The target is the pentacotripeptide-repeat region of a PRORP domain-containing protein from malvids.

Target sequence: MNVLLQAAPAYSNGVKPDVVTYTILMKALIRVDKFHKVPAVYEEMILSGCTPDRKARAMLRSALRYIKQAVKS

Starting nanobody, numbered sequentially along the chain: QVQLVESGGGLVQAGGSLRLSCAASGFTSDDVLWWWYRQAPGKEREWVAAIFSGGGPTWYADSVKGRFTISRDNAKNTVYLQMNSLKPEDTAVYYCNVFILYDDDSHRRYWGQGTQVTVSA

The two are predicted to dock like this:
């Protein structure tokens, strides 16, 4: 069990998180500058059987771009 | 036309080491997430390690932290998984996966055929 999934509010009741739950978590991580955590959350969404939508893909792209820029500095 | 070929699996005693390779061809994007997954018999597929072609941190599942190291060859399109201190519970088929994001928000995900790793007690 991945630590990020265990922290998600919807997971605490045995109900599997849906796309909206993962999207909220990814957005929250981006808002607190934890971009490096976004790829694993995205992958956990896929493993849970959720199909990422365009918004989820955009957040992953944003996180990866931020990571790439930080490395170049 | 994208191809991923895993290699380096085999039979090893507990405590031993193996190095897996994933050689890729057929794509030119530099924005690629490389994942190592594994699936043991009767279990759900799980990711174990990841690396981004653009640099930055690596990612590890808690079950393999400190034992597995993912790396990428500077000569692009090959990724490695160094597996040390192997345990019987690491026995699985290991799959390479690439996730490619394009500038138009389109995406592709590709899987290799897998390489068997068996760790005997």

All structures here are modeled, and the effects on binding are estimates that no experiment has tested.

## Candidate 1: positions 52 and 56

Proline in place of Phe52 and alanine in place of Gly56, both in the binder's CDR2, give a large predicted loss against the starting design, which remains the reference. Phe52 lies against the target's Leu64 and Lys68, while Gly56 only grazes Ile67 and Val71. The candidate has no reliable modeled pose. Losing the ring or constraining the loop could each be responsible.

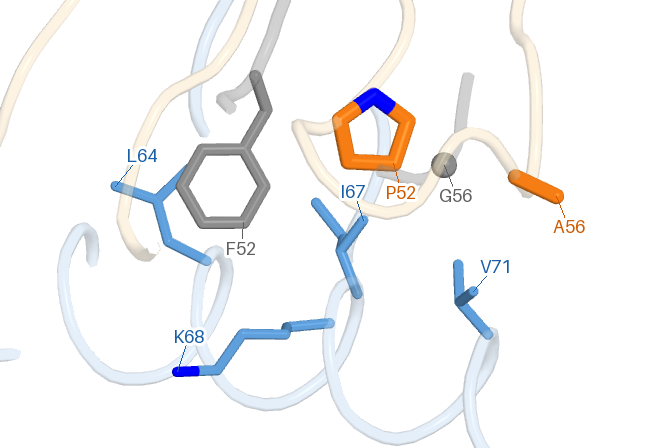
Proline in place of Phe52 and alanine in place of Gly56, with old side chains gray, new ones orange, and target Leu64, Ile67, Lys68 and Val71 blue. Here and below, any dashes link polar atoms that lie close in one sampled model; the text goes by what most predictions agree on, which may be fewer bonds.

## Candidate 2: positions 31 and 52

With asparagine in place of Asp31 in CDR1 and lysine in place of Phe52, the nanobody is predicted to bind far worse. In the reference, both residues meet the target's Lys68, Asp31 through a salt bridge. The swaps remove a negative charge and add a positive one near that lysine, which may explain why no convincing pose emerges.

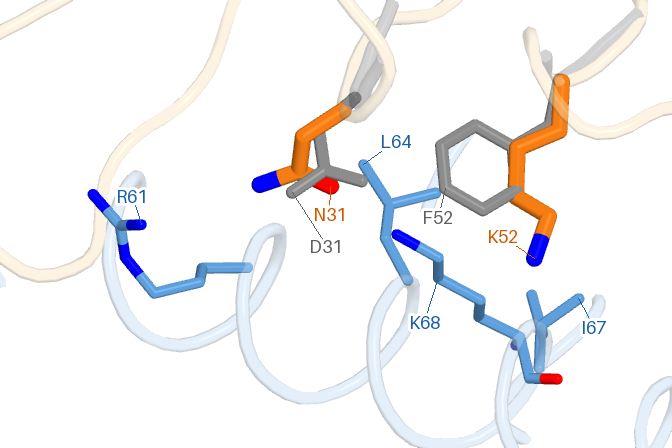
Lysine in place of Phe52 and asparagine in place of Asp31, overlaid on the reference pose by target Arg61, Leu64, Ile67 and Lys68.

## Candidate 3: positions 30 and 99

Glutamine in place of Asp30 in CDR1, together with methionine in place of Phe99 in CDR3, is expected to help, and this becomes the reference. Position 30 has no lasting target contact either way. Met99 keeps the phenylalanine's packing on the target's Tyr42 but gives up Leu60. Among other shifts, the binder's His107 gains a hydrogen bond to Tyr42, and its Leu101 trades target Arg61 for Leu64. A flexible side chain may let CDR3 settle better, although neither swap is tested alone.

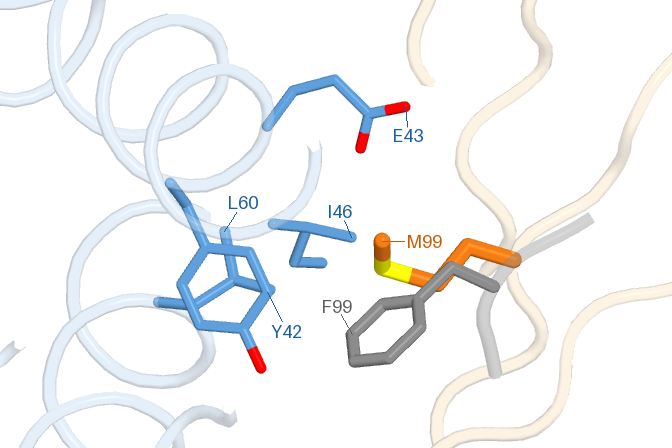
Methionine in place of Phe99, with target Tyr42, Glu43, Ile46 and Leu60.

## Candidate 4: position 107

Glutamine in place of His107 in CDR3 is predicted to strengthen binding and is carried forward. Like the histidine, it hydrogen-bonds to the target's Tyr42 and packs against it, and it adds packing on Arg57. A flexible, neutral amide plausibly serves both neighbors better than a rigid ring does. The gain comes even though the binder's Asp31 loses its packing on Lys68.

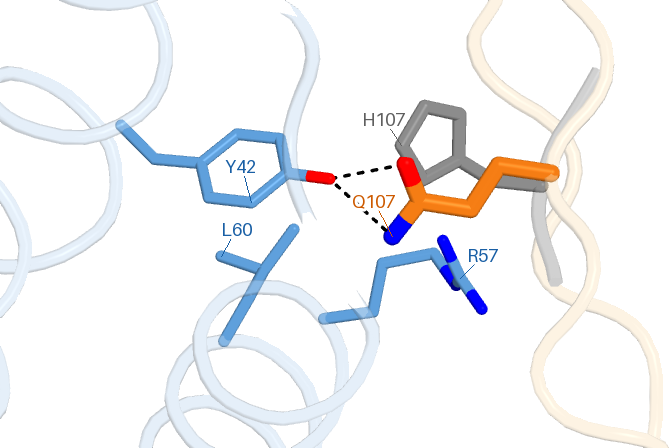
Glutamine in place of His107, with target Tyr42, Arg57 and Leu60.

## Candidate 5: position 33

Methionine in place of Leu33 in CDR1 leaves predicted binding about the same, so the reference keeps leucine. In this comparison Leu33 only brushes the target's Pro39, whereas methionine rests on Leu64. The site seems to accept another hydrophobic side chain of similar size without rewarding the new contact.

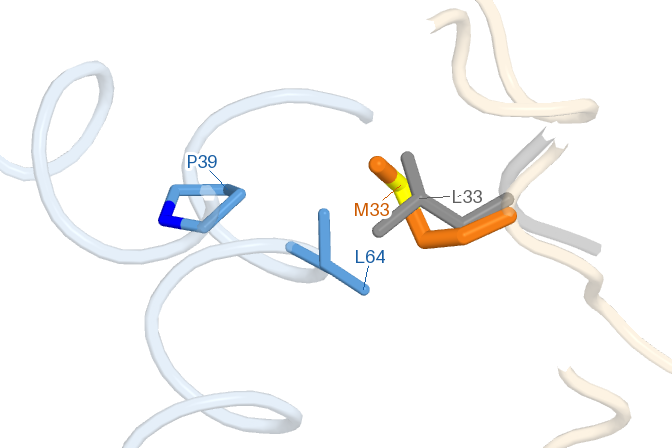
Methionine in place of Leu33, with target Pro39 and Leu64.

## Candidate 6: position 35

Methionine in place of Trp35 in CDR1 makes a much poorer predicted binder. The tryptophan packs against the target's Glu43. With methionine, the nanobody docks differently and position 35 meets the target's Thr21 instead. The broad indole ring probably helps hold the original orientation.

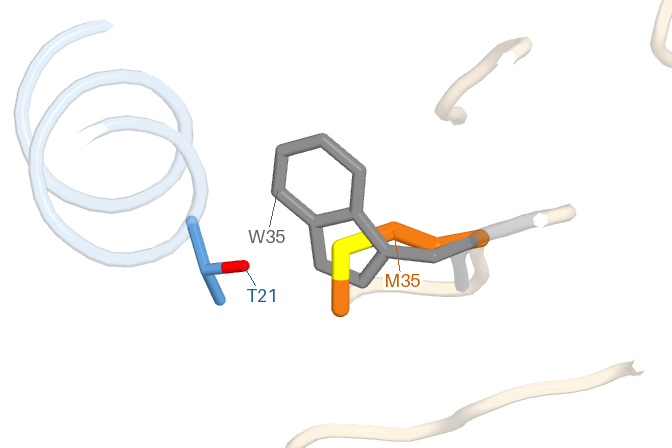
Methionine in place of Trp35 near target Thr21, with the reference binder overlaid on the new pose.

## Candidate 7: positions 52 and 105

A large predicted loss follows from arginine in place of Phe52 and serine in place of Asp105 in CDR3. Phe52 covers the target's Leu64, while Asp105 has a salt bridge with Arg61 and a backbone hydrogen bond to Arg57. The candidate cannot be placed with confidence. Both swaps make the binder more positive opposite a basic stretch of the target, so either could contribute.

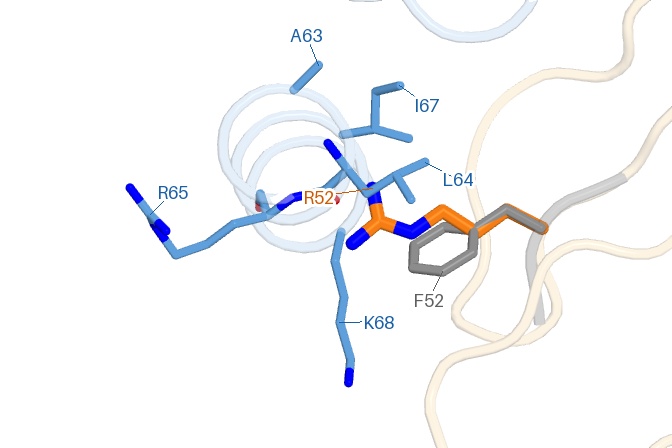
Arginine in place of Phe52, overlaid on the reference pose near target Leu64, Arg65, Ile67 and Lys68.

## Candidate 8: positions 99 and 103

Leucine in place of Met99 and asparagine in place of Asp103, both in CDR3, yield a better predicted binder and a new reference. Leu99 packs on the target's Tyr42 as methionine does. Asp103 has by now only a marginal contact with Arg61, and asparagine makes no persistent contact. The binder's Trp35 also regains packing on Pro39. Leucine may fit more snugly, but these small changes do not show which swap matters.

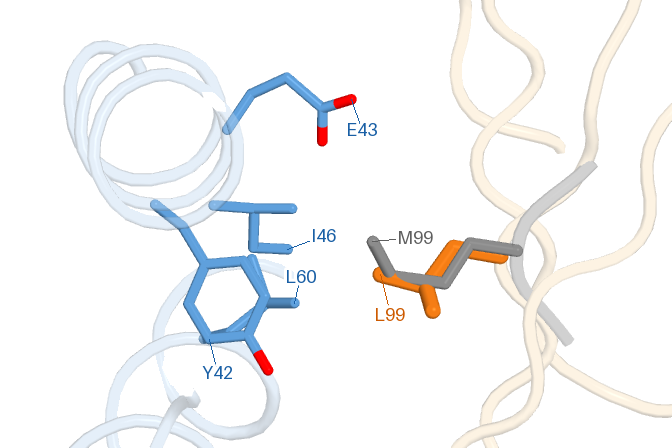
Leucine in place of Met99, with target Tyr42, Glu43, Ile46 and Leu60.

## Candidate 9: positions 33 and 52

Isoleucine in place of Leu33, paired with leucine in place of Phe52, is expected to hurt badly. Both positions keep their target partners: Leu64 for position 33, and Leu64 and Lys68 for position 52. Some contacts appear elsewhere, but the binder's Trp35 leaves Pro39 and its Gln107 loses a hydrogen bond to the Arg57 backbone. The contacts do not readily explain so large a drop, which suggests that shape matters as well as hydrophobicity.

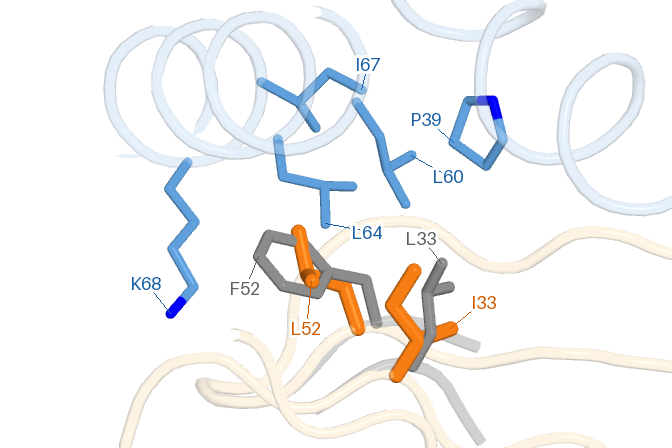
Leucine in place of Phe52 and isoleucine in place of Leu33, with target Pro39, Leu60, Leu64, Ile67 and Lys68.

## Candidate 10: positions 33 and 59

The candidate with valine in place of Leu33 and isoleucine in place of Trp59 in CDR2 is predicted to bind much worse. Valine still reaches the target's Leu64. Trp59, however, hydrogen-bonds to the backbone of target His36 and spans Pro39 and Ile67, whereas isoleucine packs only on Ala40. Losing the indole is a likely cause, though not an isolated one. New salt bridges from the binder's Asp31 to Arg61 and Arg65 do not compensate.

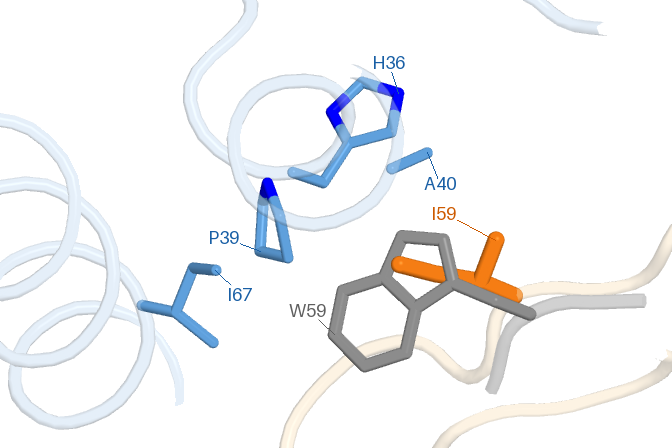
Isoleucine in place of Trp59, with target His36, Pro39, Ala40 and Ile67.

## Candidate 11: position 33

Tryptophan in place of Leu33 is predicted to weaken binding sharply. Leucine sits against the target's Leu64, and with tryptophan no dependable pose is found. Since methionine is tolerated here, the likely problem is a ring too bulky for the space.

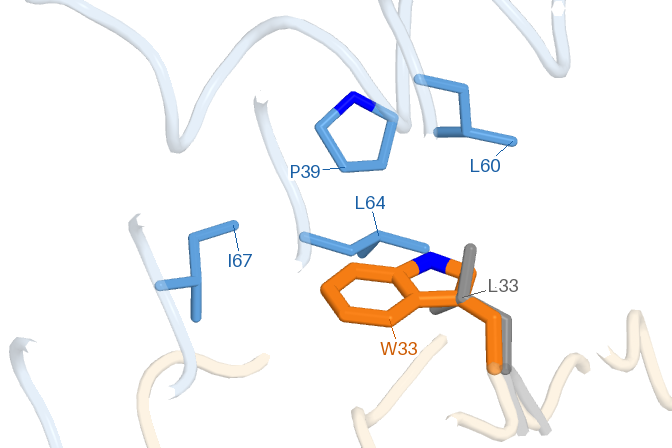
Tryptophan in place of Leu33, with target Pro39, Leu60, Leu64 and Ile67.

## Candidate 12: positions 33 and 55

Aspartate in place of Leu33 and arginine in place of Gly55 in CDR2 produce a steep predicted loss. The modeled pose is uncertain, so only the reference contacts offer clues. Aspartate would put a charge against the target's Leu64, and arginine would add bulk and charge where glycine just skims Ile67 and Val71. Either could disrupt this hydrophobic surface.

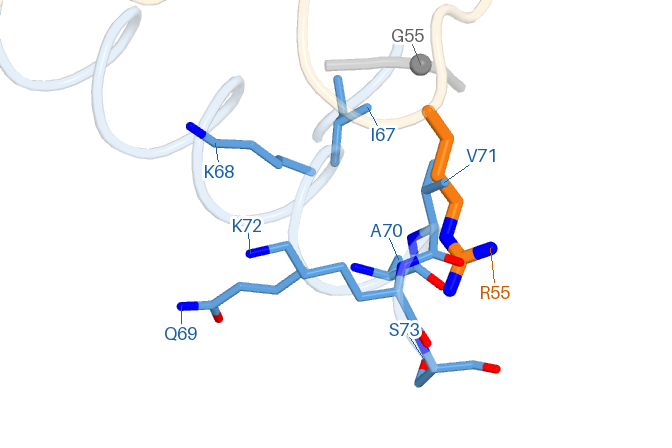
Arginine in place of Gly55, overlaid on the reference pose near target Ile67, Lys68, Val71 and Lys72.

## Candidate 13: positions 52 and 59

Glutamine in place of Phe52 plus threonine in place of Trp59 gives a far poorer predicted binder. Gln52 packs on the target's Leu64 and Ile67 and hydrogen-bonds to the Leu64 backbone, but loses Lys68. Thr59 hardly reaches His36 and Ala40, giving up the tryptophan's hydrogen bond and packing. The new polar contact apparently cannot replace the surface that the aromatic rings cover.

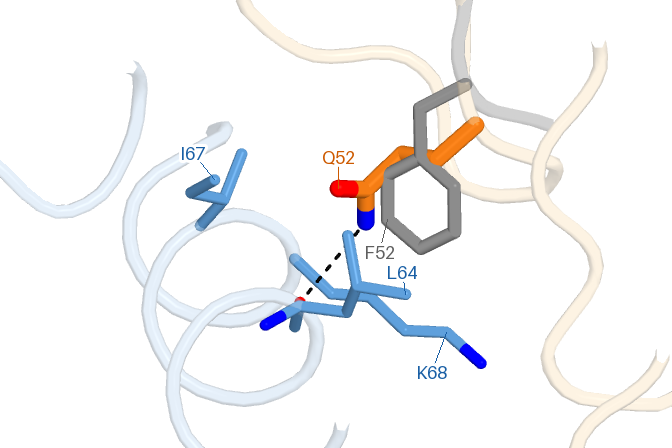
Glutamine in place of Phe52, with target Leu64, Ile67 and Lys68.

## Candidate 14: positions 33 and 107

Combining isoleucine in place of Leu33 with aspartate in place of Gln107 is expected to hurt substantially. Ile33 keeps the target's Leu64 and adds Leu60. Asp107 stays against Arg57 and forms a salt bridge with Arg61, but loses the glutamine's hydrogen bonds to Tyr42 and the Arg57 backbone. Those bonds may be worth more than the ion pair. Isoleucine is also present in candidate 9, however, and could contribute to both predicted losses.

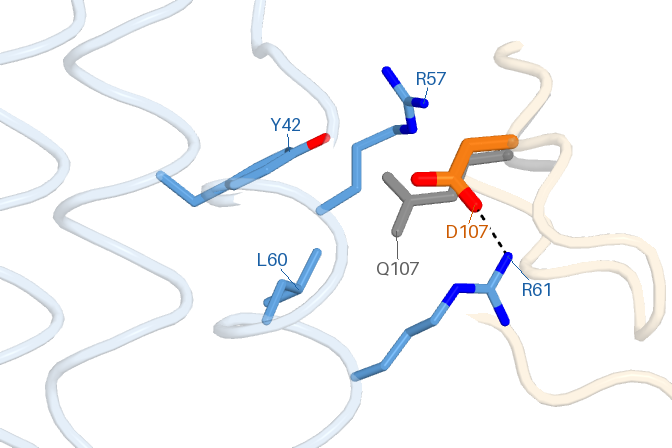
Aspartate in place of Gln107, with target Tyr42, Arg57, Leu60 and Arg61.

## Candidate 15: position 35

With arginine in place of Trp35, the nanobody is predicted to bind far worse. Arginine packs on the target's Glu43 and forms a salt bridge with it, but lacks the tryptophan's contact with Pro39. The binder's Tyr37 also stops packing on Glu43, and its Gln107 loses the bond to the Arg57 backbone. Taken with the methionine result, this suggests the position needs a broad ring more than a complementary charge.

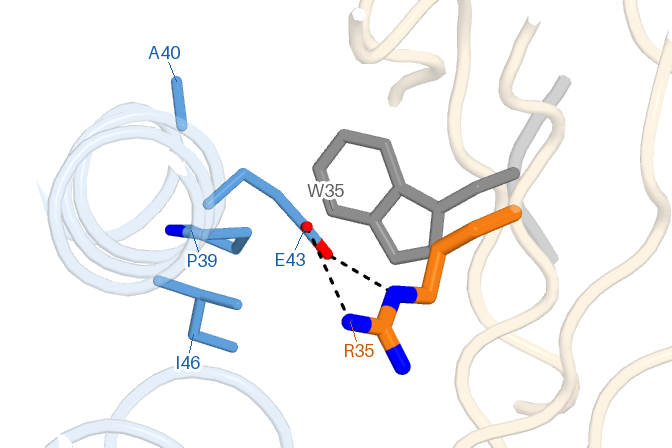
Arginine in place of Trp35, with target Pro39, Ala40, Glu43 and Ile46.

## Candidate 16: positions 54 and 55

Aspartate in place of Gly54 and serine in place of Gly55, both in CDR2, are predicted to weaken binding. The glycines lightly touch the target around Ile67, Lys68 and Val71, and neither replacement holds a contact. The binder's Ser53 gains a hydrogen bond to Lys68, but its Asp31 loses the salt bridge there, and packing shifts elsewhere. The glycines may permit a loop shape that suits this helix.

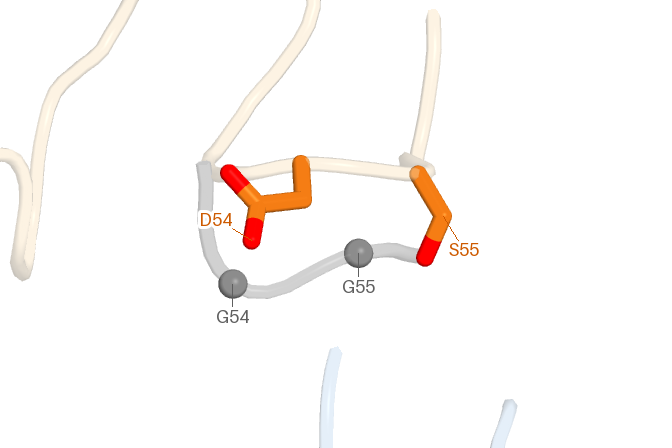
Aspartate in place of Gly54 and serine in place of Gly55, with the reference binder overlaid on the new pose and no target residue near enough to draw.

## Candidate 17: positions 99 and 101

Aspartate in place of Leu99 and isoleucine in place of Leu101, both in CDR3, bring a large predicted loss. Ile101 retains the leucine's contacts with target Arg61 and Leu64. Asp99 largely loses the packing on Tyr42, and the binder's Gln107 no longer bonds to the Arg57 backbone. A short, charged side chain at a site suited to hydrophobic ones is the likelier cause, though the swaps are not separated.

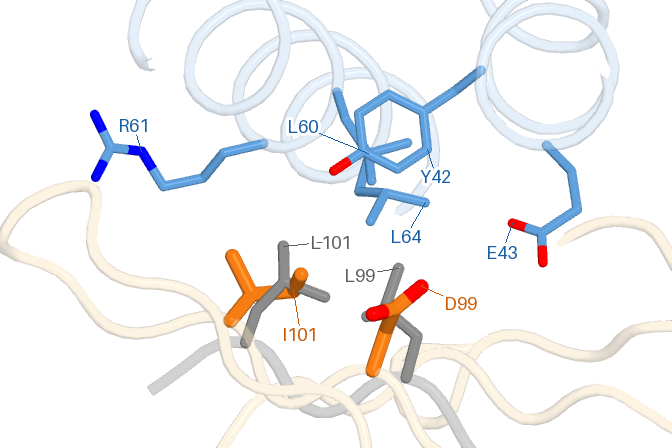
Isoleucine in place of Leu101 and aspartate in place of Leu99, with target Tyr42, Glu43, Leu60, Arg61 and Leu64.

## The final design

Candidate 8 is the best overall, carrying Gln30, Leu99, Asn103 and Gln107. It is predicted to bind far better than the starting nanobody, with moderate confidence in the modeled interface.

Final sequence: QVQLVESGGGLVQAGGSLRLSCAASGFTSQDVLWWWYRQAPGKEREWVAAIFSGGGPTWYADSVKGRFTISRDNAKNTVYLQMNSLKPEDTAVYYCNVLILYNDDSQRRYWGQGTQVTVSA

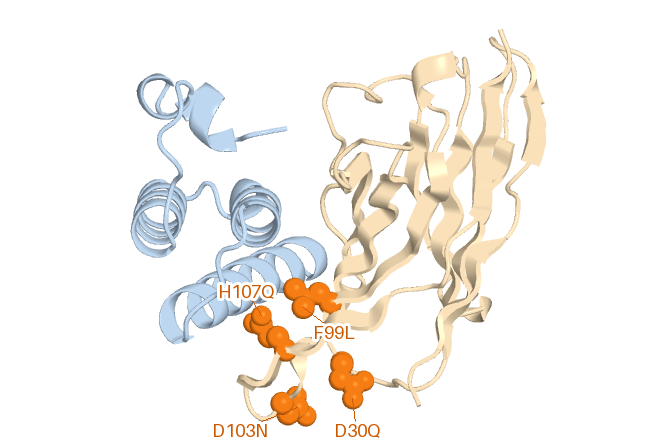
The final complex, with the target pale blue, the binder pale orange and the side chains that differ from the start as orange spheres.

## What this target wants

The predictions favor large aromatic side chains over the target's helices. Binder Trp35, against Pro39 and Glu43, has the clearest support, since both single swaps there give large predicted losses. Phe52 on Leu64 and Lys68, and Trp59 on the His36 backbone, Pro39 and Ile67, also look worth keeping, although they are only ever changed alongside another residue.

Medium-sized hydrophobic residues suit the other packing sites: leucine or methionine at binder position 33, Leu99 against target Tyr42, and Leu101 against Arg61 and Leu64. At binder position 107, the predictions favor glutamine, which links Tyr42 and Arg57 and is the only gain traced to a single swap.

Around this core, the final model pairs binder Asp31 with target Lys68, Asp105 with Arg61, and Arg109 with Glu43. The binder's Tyr37 hydrogen-bonds to Glu43, and its Tyr102 backbone to Arg61. None of these polar contacts is tested on its own.

The predictions argue against shrinking the aromatic residues, putting tryptophan at position 33, placing charges on hydrophobic patches or replacing the CDR2 glycines. Isoleucine and valine at position 33 also deserve caution, as they appear only in poorer predicted binders. A new salt bridge is not expected to help if it costs established packing or hydrogen bonds.